Designing a minibinder against an HxlR family regulator

The target was an HxlR family transcriptional regulator from Actinomycetes.

Target sequence: MATPKLVDSTCSIARSLGVLGERWTFLILREALTGKTRFAQFRDALRIAPDVLTARLATLVEYGVLTREPYQEPGSRPRDAYHLTDAGRELDIALGALQQWGDRYLPRPEGPTVERRTRTDDRPVHVGYVDGSGREVPLDDVAANRTAAYPVD

Starting binder sequence: MLEQLSLEELVELAYELFQRISEDGDEDAVPLKFDAVEEIKKKYPGFSSRDVQNKEFFKEFLEIVRRDQQ

The two are predicted to dock like this:
Amino acid sequence: MATPKLVDSTCSIARSLGVLGERWTFLILREALTGKTRFAQFRDALRIAPDVLTARLATLVEYGVLTREPYQEPGSRPRDAYHLTDAGRELDIALGALQQWGDRYLPRPEGPTVERRTRTDDRPVHVGYVDGSGREVPLDDVAANRTAAYPVD
Amino acid sequence: MLEQLSLEELVELAYELFQRISEDGDEDAVPLKFDAVEEIKKKYPGFSSRDVQNKEFFKEFLEIVRRDQQ
Repeated sequence: MATPKLVDSTCSIARSLGVLGERWTFLILREALTGKTRFAQFRDALRIAPDVLTARLATLVEYGVLTREPYQEPGSRPRDAYHLTDAGRELDIALGALQQWGDRYLPRPEGPTVERRTRTDDRPVHVGYVDGSGREVPLDDVAANRTAAYPVD
Repeated sequence: MLEQLSLEELVELAYELFQRISEDGDEDAVPLKFDAVEEIKKKYPGFSSRDVQNKEFFKEFLEIVRRDQQ
């Protein structure tokens, strides 16, 4: 049986979904970005089934989004800590895009629960397309074009 | 040490640990399951932990392992 894995796709979005496209994965990343590192922290924050959490963490470690580092406190059984890599921290941009869309199109009466702001001078920021000079490009002016790498028929 | 287990023994252990995590919420099994999977990968390059996280895949994979031990 030869079911192609998403991580082997010629499409970068499909490859990303092979790592990120399962239920809970972006919520686990949200918790990791707030500083959670321990299995129990993720489980308690998300109320996720332990076998599902284990599987998601394994995928994130396998593809370099998290590292697994063993630790053991005296008198305790061995445990693992899960730390974001640089690649994992970059997914904050994807989370920001999801949150922007959800705040706009699936709003709650209480409004957004999280805002993104610069650390240095507390200015609001949002996710958008920028060109090579750093200027934001309106969505209507962004074209997605095939390259020579696009598969032939 | 897990290094001393056969491939068949490692695959059976990994599935048992998955069941302890799934059925009992046994967090202490989590690091050992990771370690068992790493040992399986040394003996069977291309193994995915997904092969021991589904009963039907586990049965199929175990049959392959048993045939290959001949």

Every structure and change in binding described here was predicted, not measured.

The first candidate carried the binder mutation F18Y, which presumably made it far inferior to the starting sequence at binding the target. F18, in helix 1, had rested against target D51. With tyrosine there, no reliable binding arrangement emerged, so the contacts could not explain the cost of one hydroxyl.

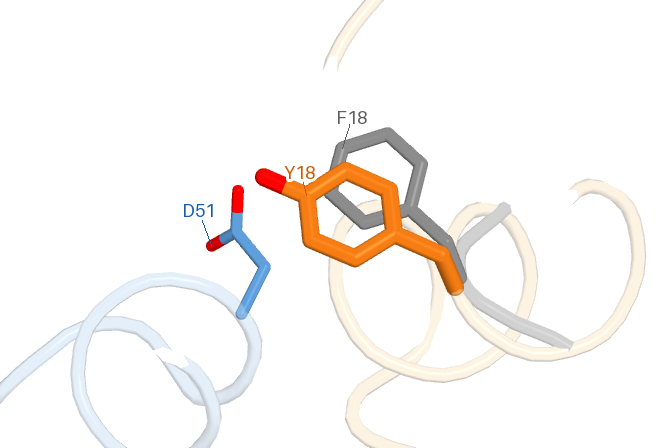
F18Y overlaid on the parent's pose near target D51, with the old side chain gray, the new one orange and target residues blue. Throughout, dashed lines are the polar contacts of just the one model drawn; the text counts only contacts that most of the models share.

With R20Q, P31D and S49P together, recognition of the target was predicted to improve. In helix 2, P31 had lain against target R79 and D80; the new aspartate hydrogen-bonded to the D80 backbone, despite the nearby like charge. Position 20 had no stable contact before or after, and position 49 lost a faint touch on target A58. This candidate alone could not apportion credit, and all three mutations entered the parent sequence.

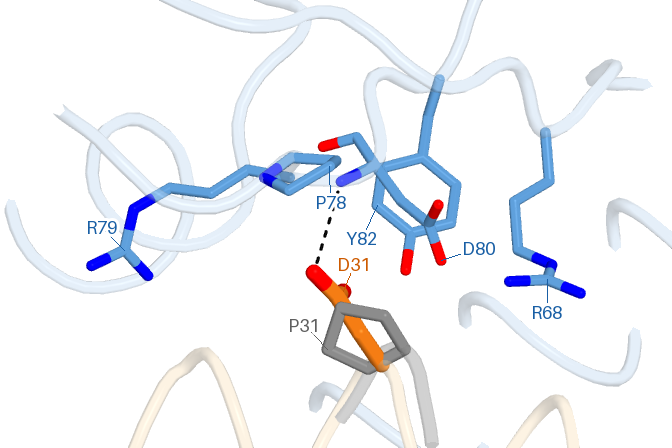
P31D with target R68, P78, R79, D80 and Y82.

The reversion D31P was evaluated for its effect on binding, and the predicted call was strongly unfavorable. Without the aspartate that had bonded to target D80, the binder could not be placed with confidence. Since Q20 and P49 remained, the preceding gain apparently depended on D31.

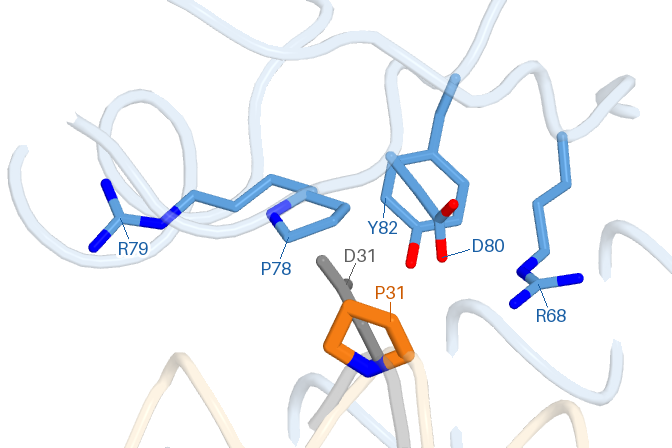
D31P with target R68, P78, R79, D80 and Y82.

The combination of S22R, E27V and F34W was expected to weaken the complex greatly. In the parent sequence, S22 touched target D51, E27 met target F39 and paired with R79, and F34 nestled among target L57, A58, R68 and Y82. No dependable complex was obtained. Crowding by the larger side chains or loss of the salt bridge could have been responsible.

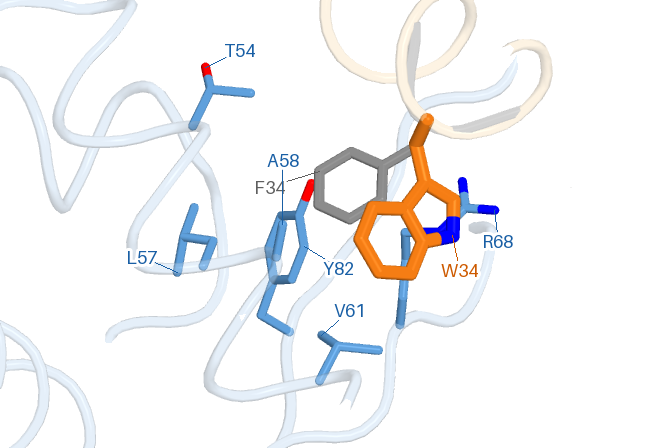
F34W overlaid on the parent's pose, with target T54, L57, A58, V61, R68 and Y82.

The predicted effect of I21Y on affinity was severely detrimental. I21, in helix 1, had sat against target P50 and D51, and the candidate found no convincing fit. An aromatic ring may have been too bulky for this spot.

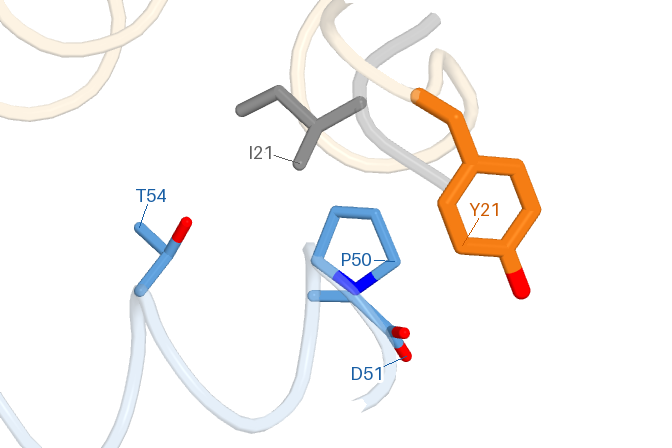
I21Y overlaid on the parent's pose, with target P50, D51 and T54.

In terms of modelled binding, F18K made the binder superior to the parent sequence. Where phenylalanine had simply leaned on target D51, lysine formed a salt bridge with it. Complementing that carboxylate probably accounted for the gain, and K18 was carried forward.

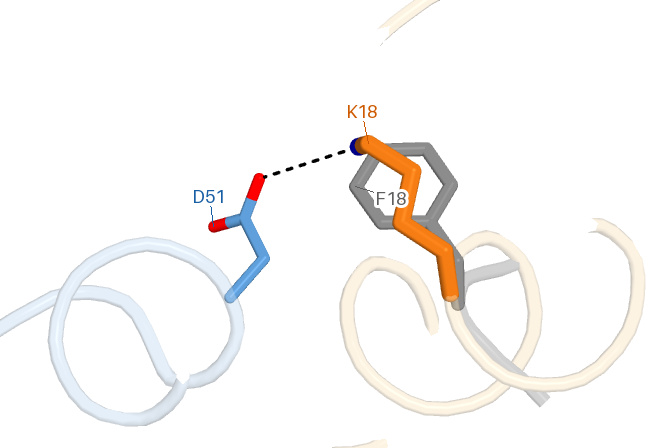
F18K beside target D51.

With I21Q, recognition was predicted to deteriorate sharply. The isoleucine's packing against target P50 and D51 gave way to an uncertain placement of the whole binder. As both tyrosine and glutamine had fared badly, the site seemed to prefer a compact, nonpolar side chain, a natural partner for a proline ring.

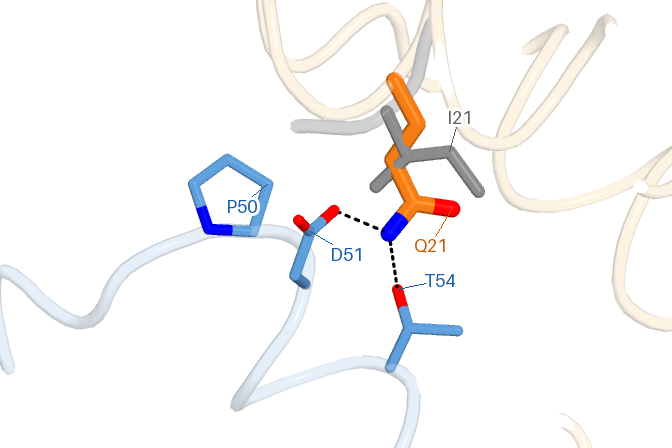
I21Q with target P50, D51 and T54.

E27Q, D28N and E38V were evaluated together, and the computed verdict on binding was strongly unfavorable. These helix 2 acids had all formed salt bridges: E27 with target R79, D28 with target R77 and R79, and E38 with target R68. Q27 kept its packing and hydrogen-bonded to the target D80 backbone, N28 hydrogen-bonded to target R79, and V38 only grazed target R68. Neutral contacts apparently could not replace charge on this arginine-rich surface, although no single mutation could be blamed.

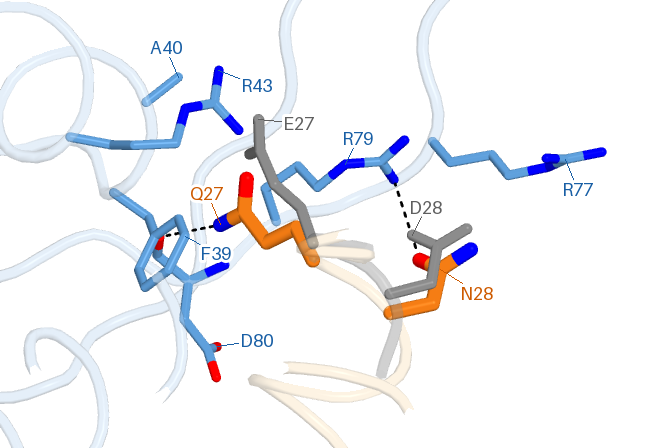
E27Q and D28N with target F39, A40, R43, R77, R79 and D80.

E60A was expected to leave the complex essentially unchanged. Neither glutamate nor alanine at this helix 4 position made lasting contact with the target, which likely explained the indifference. The parent sequence kept E60.

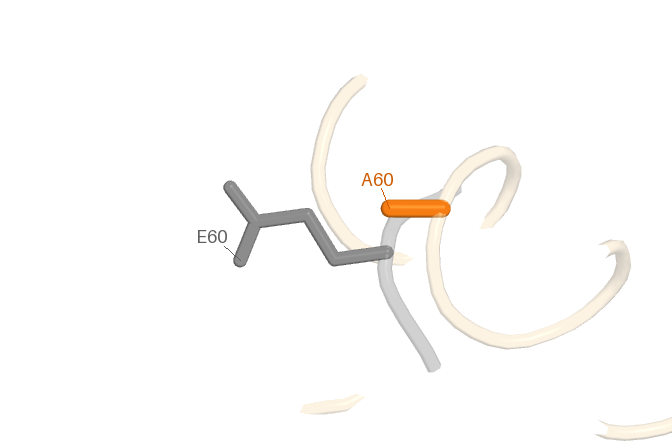
E60A, with no target residue near enough to be drawn.

The computed effect of D28I, K33R and F34L on affinity was highly detrimental. D28 had paired with target R77 and R79, K33 had brushed target T54, and F34 had occupied the patch around target L57 and Y82. The candidate had no trustworthy binding mode. Losing the charge or the ring might have mattered, but neither was separated from the change at position 33.

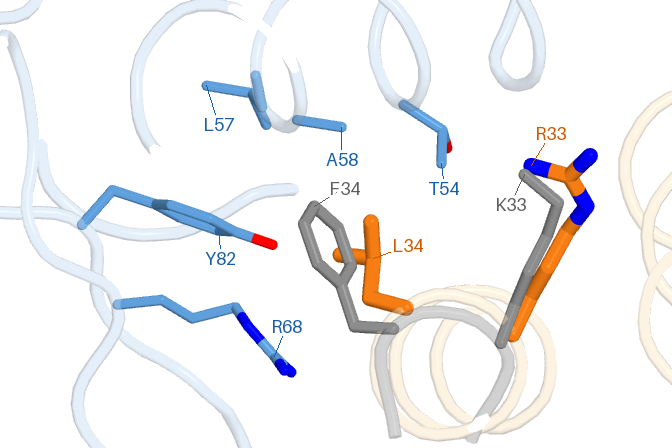
F34L and K33R with target T54, L57, A58, R68 and Y82.

For binding the target, K33F presumably made the candidate superior to the parent sequence. Lysine had hardly reached target T54, whereas phenylalanine packed against it, plausibly offering the threonine's methyl group a better nonpolar surface. Elsewhere, binder I21 reached target T54, D31 gained a salt bridge to target R79, and S48 hydrogen-bonded to target E62. Binder K18 lost its salt bridge, and D31 its hydrogen bond to the target backbone. F33 was retained.

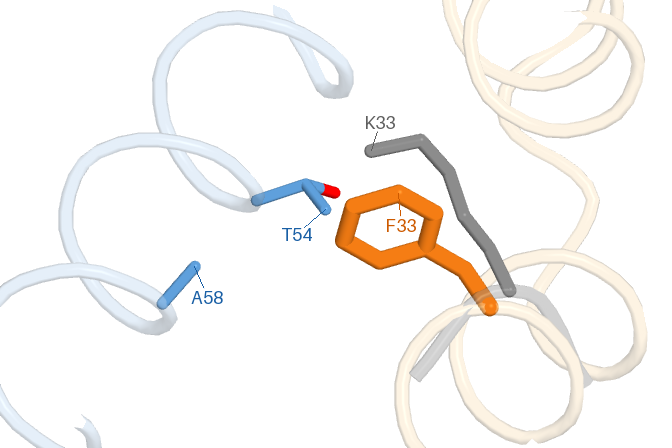
K33F with target T54 and A58.

When D31P was made in this new background, recognition was predicted to deteriorate greatly. Proline still lay against target R79 and D80, but the salt bridges to R79 from binder positions 31 and 27 both vanished. Added packing elsewhere evidently did not compensate. In both backgrounds, aspartate seemed to supply a polar interaction that proline could not.

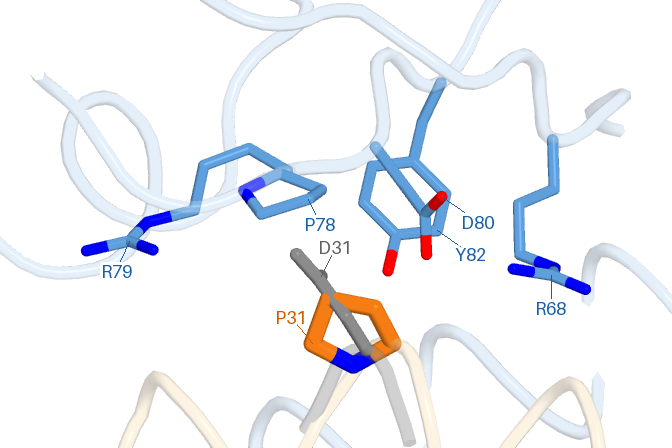
D31P among target R68, P78, R79, D80 and Y82.

K18F was assessed next, and the predicted call on binding was favorable. By now lysine made only marginal contact with target D51, while the restored phenylalanine covered target D51, T54 and A55. Binder S22 also gained a hydrogen bond to target D51, and binder Q53 settled against target A55. The preference at position 18 thus appeared to depend on its neighbors: with F33 present and the salt bridge gone, broader packing was worth more. F18 rejoined the parent sequence.

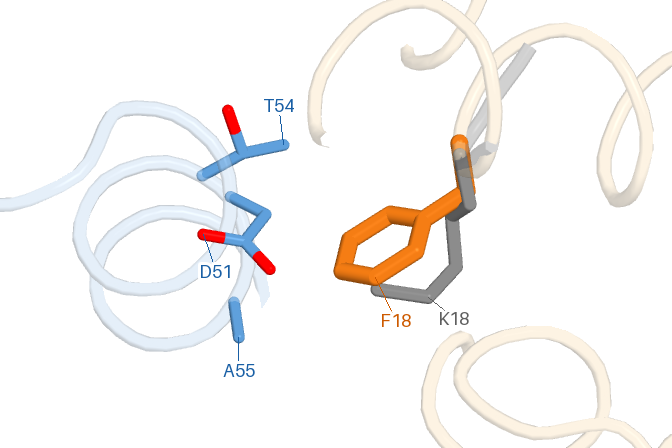
K18F with target D51, T54 and A55.

D28V was expected to leave the complex about as strong as before. Salt bridges to target R77 and R79 were replaced by glancing contacts, so they apparently contributed little net benefit, perhaps because water competes well for such charges. The mutation was not adopted.

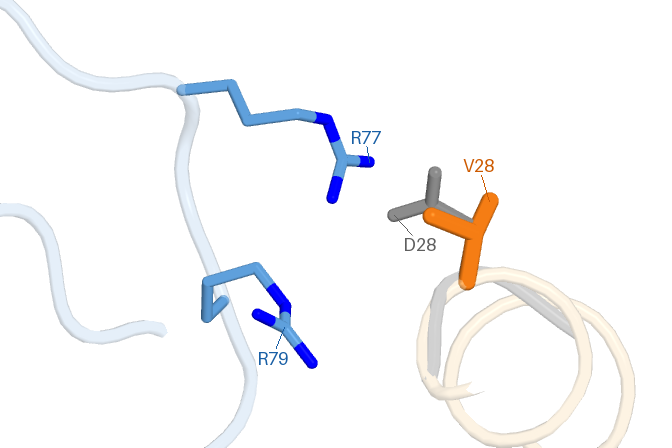
D28V with target R77 and R79.

The modelled effect of S48Y on affinity was detrimental. This loop serine had hydrogen-bonded to target E62, whereas tyrosine lay against target K5. Binder P49 lost its packing on target E62, and binder R50 its salt bridge to target E22. The ring may have disturbed the start of helix 3, outweighing gains such as a salt bridge from binder K41 to target E62. S48 stayed.

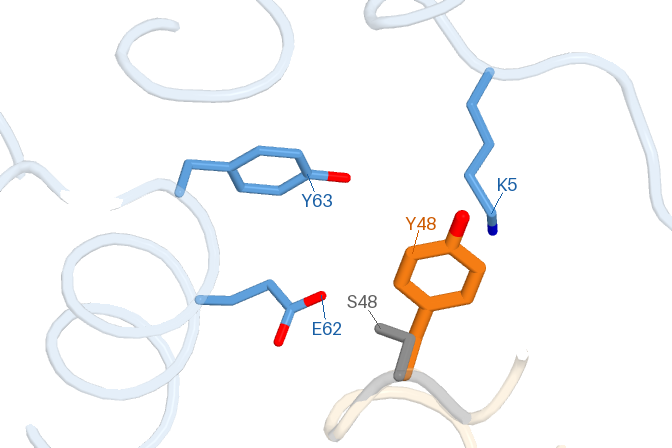
S48Y with target K5, E62 and Y63.

In terms of predicted binding, F34V made the binder far inferior to the parent sequence. Valine still touched target A58 and R68 but no longer reached L57 or Y82, and binder E27 and D31 lost their salt bridges to target R79. The phenyl ring probably both filled this patch and held helix 2 in position.

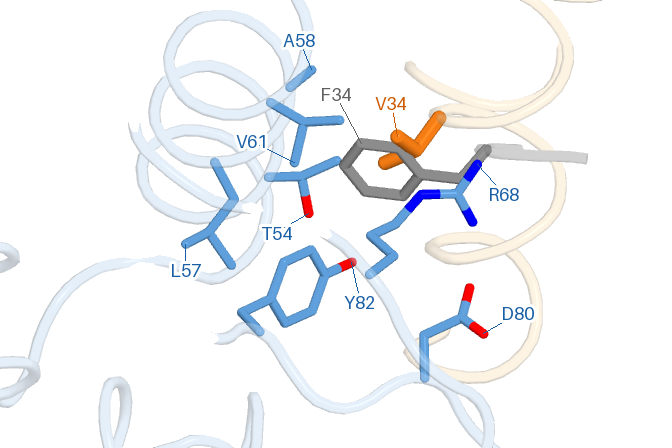
F34V with target T54, L57, A58, V61, R68, D80 and Y82.

The best design overall was the candidate produced by K18F. It differed from the start by R20Q, P31D, K33F and S49P, and was predicted to bind far better, with a confidently modelled interface.

Final binder sequence: MLEQLSLEELVELAYELFQQISEDGDEDAVDLFFDAVEEIKKKYPGFSPRDVQNKEFFKEFLEIVRRDQQ

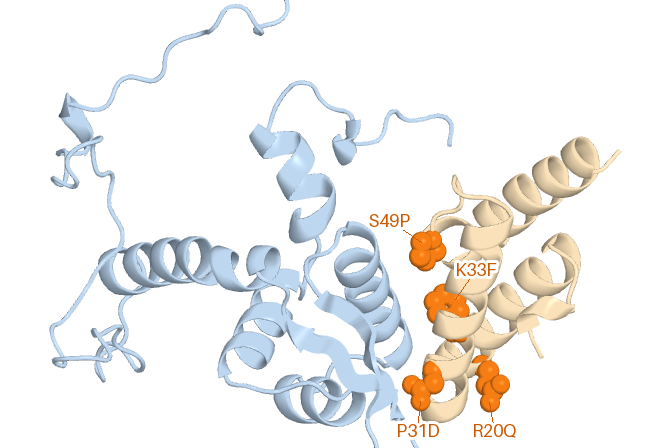
The whole final complex, with the target pale blue, the binder pale orange and side chains that differ from the start as orange spheres.

The predictions favored a nonpolar center on the binder: compact I21 against target P50, F33 on target T54, and F34 reaching target L57 and Y82. At position 18, lysine was preferred while it could pair with target D51, and phenylalanine once F33 was present. Beside this center, they favored helix 2 acids facing the target's arginines, most clearly D31. E27 and E38 were changed only in combinations, and D28 tolerated valine. A small hydrogen-bonding serine suited position 48, next to target E62.

The predictions disfavored tyrosine at binder positions 18, 21 and 48, glutamine at 21, proline at 31, valine at 34, and neutralizing several helix 2 acids at once. Leucine and tryptophan at 34 also appeared in poor candidates, though never on their own.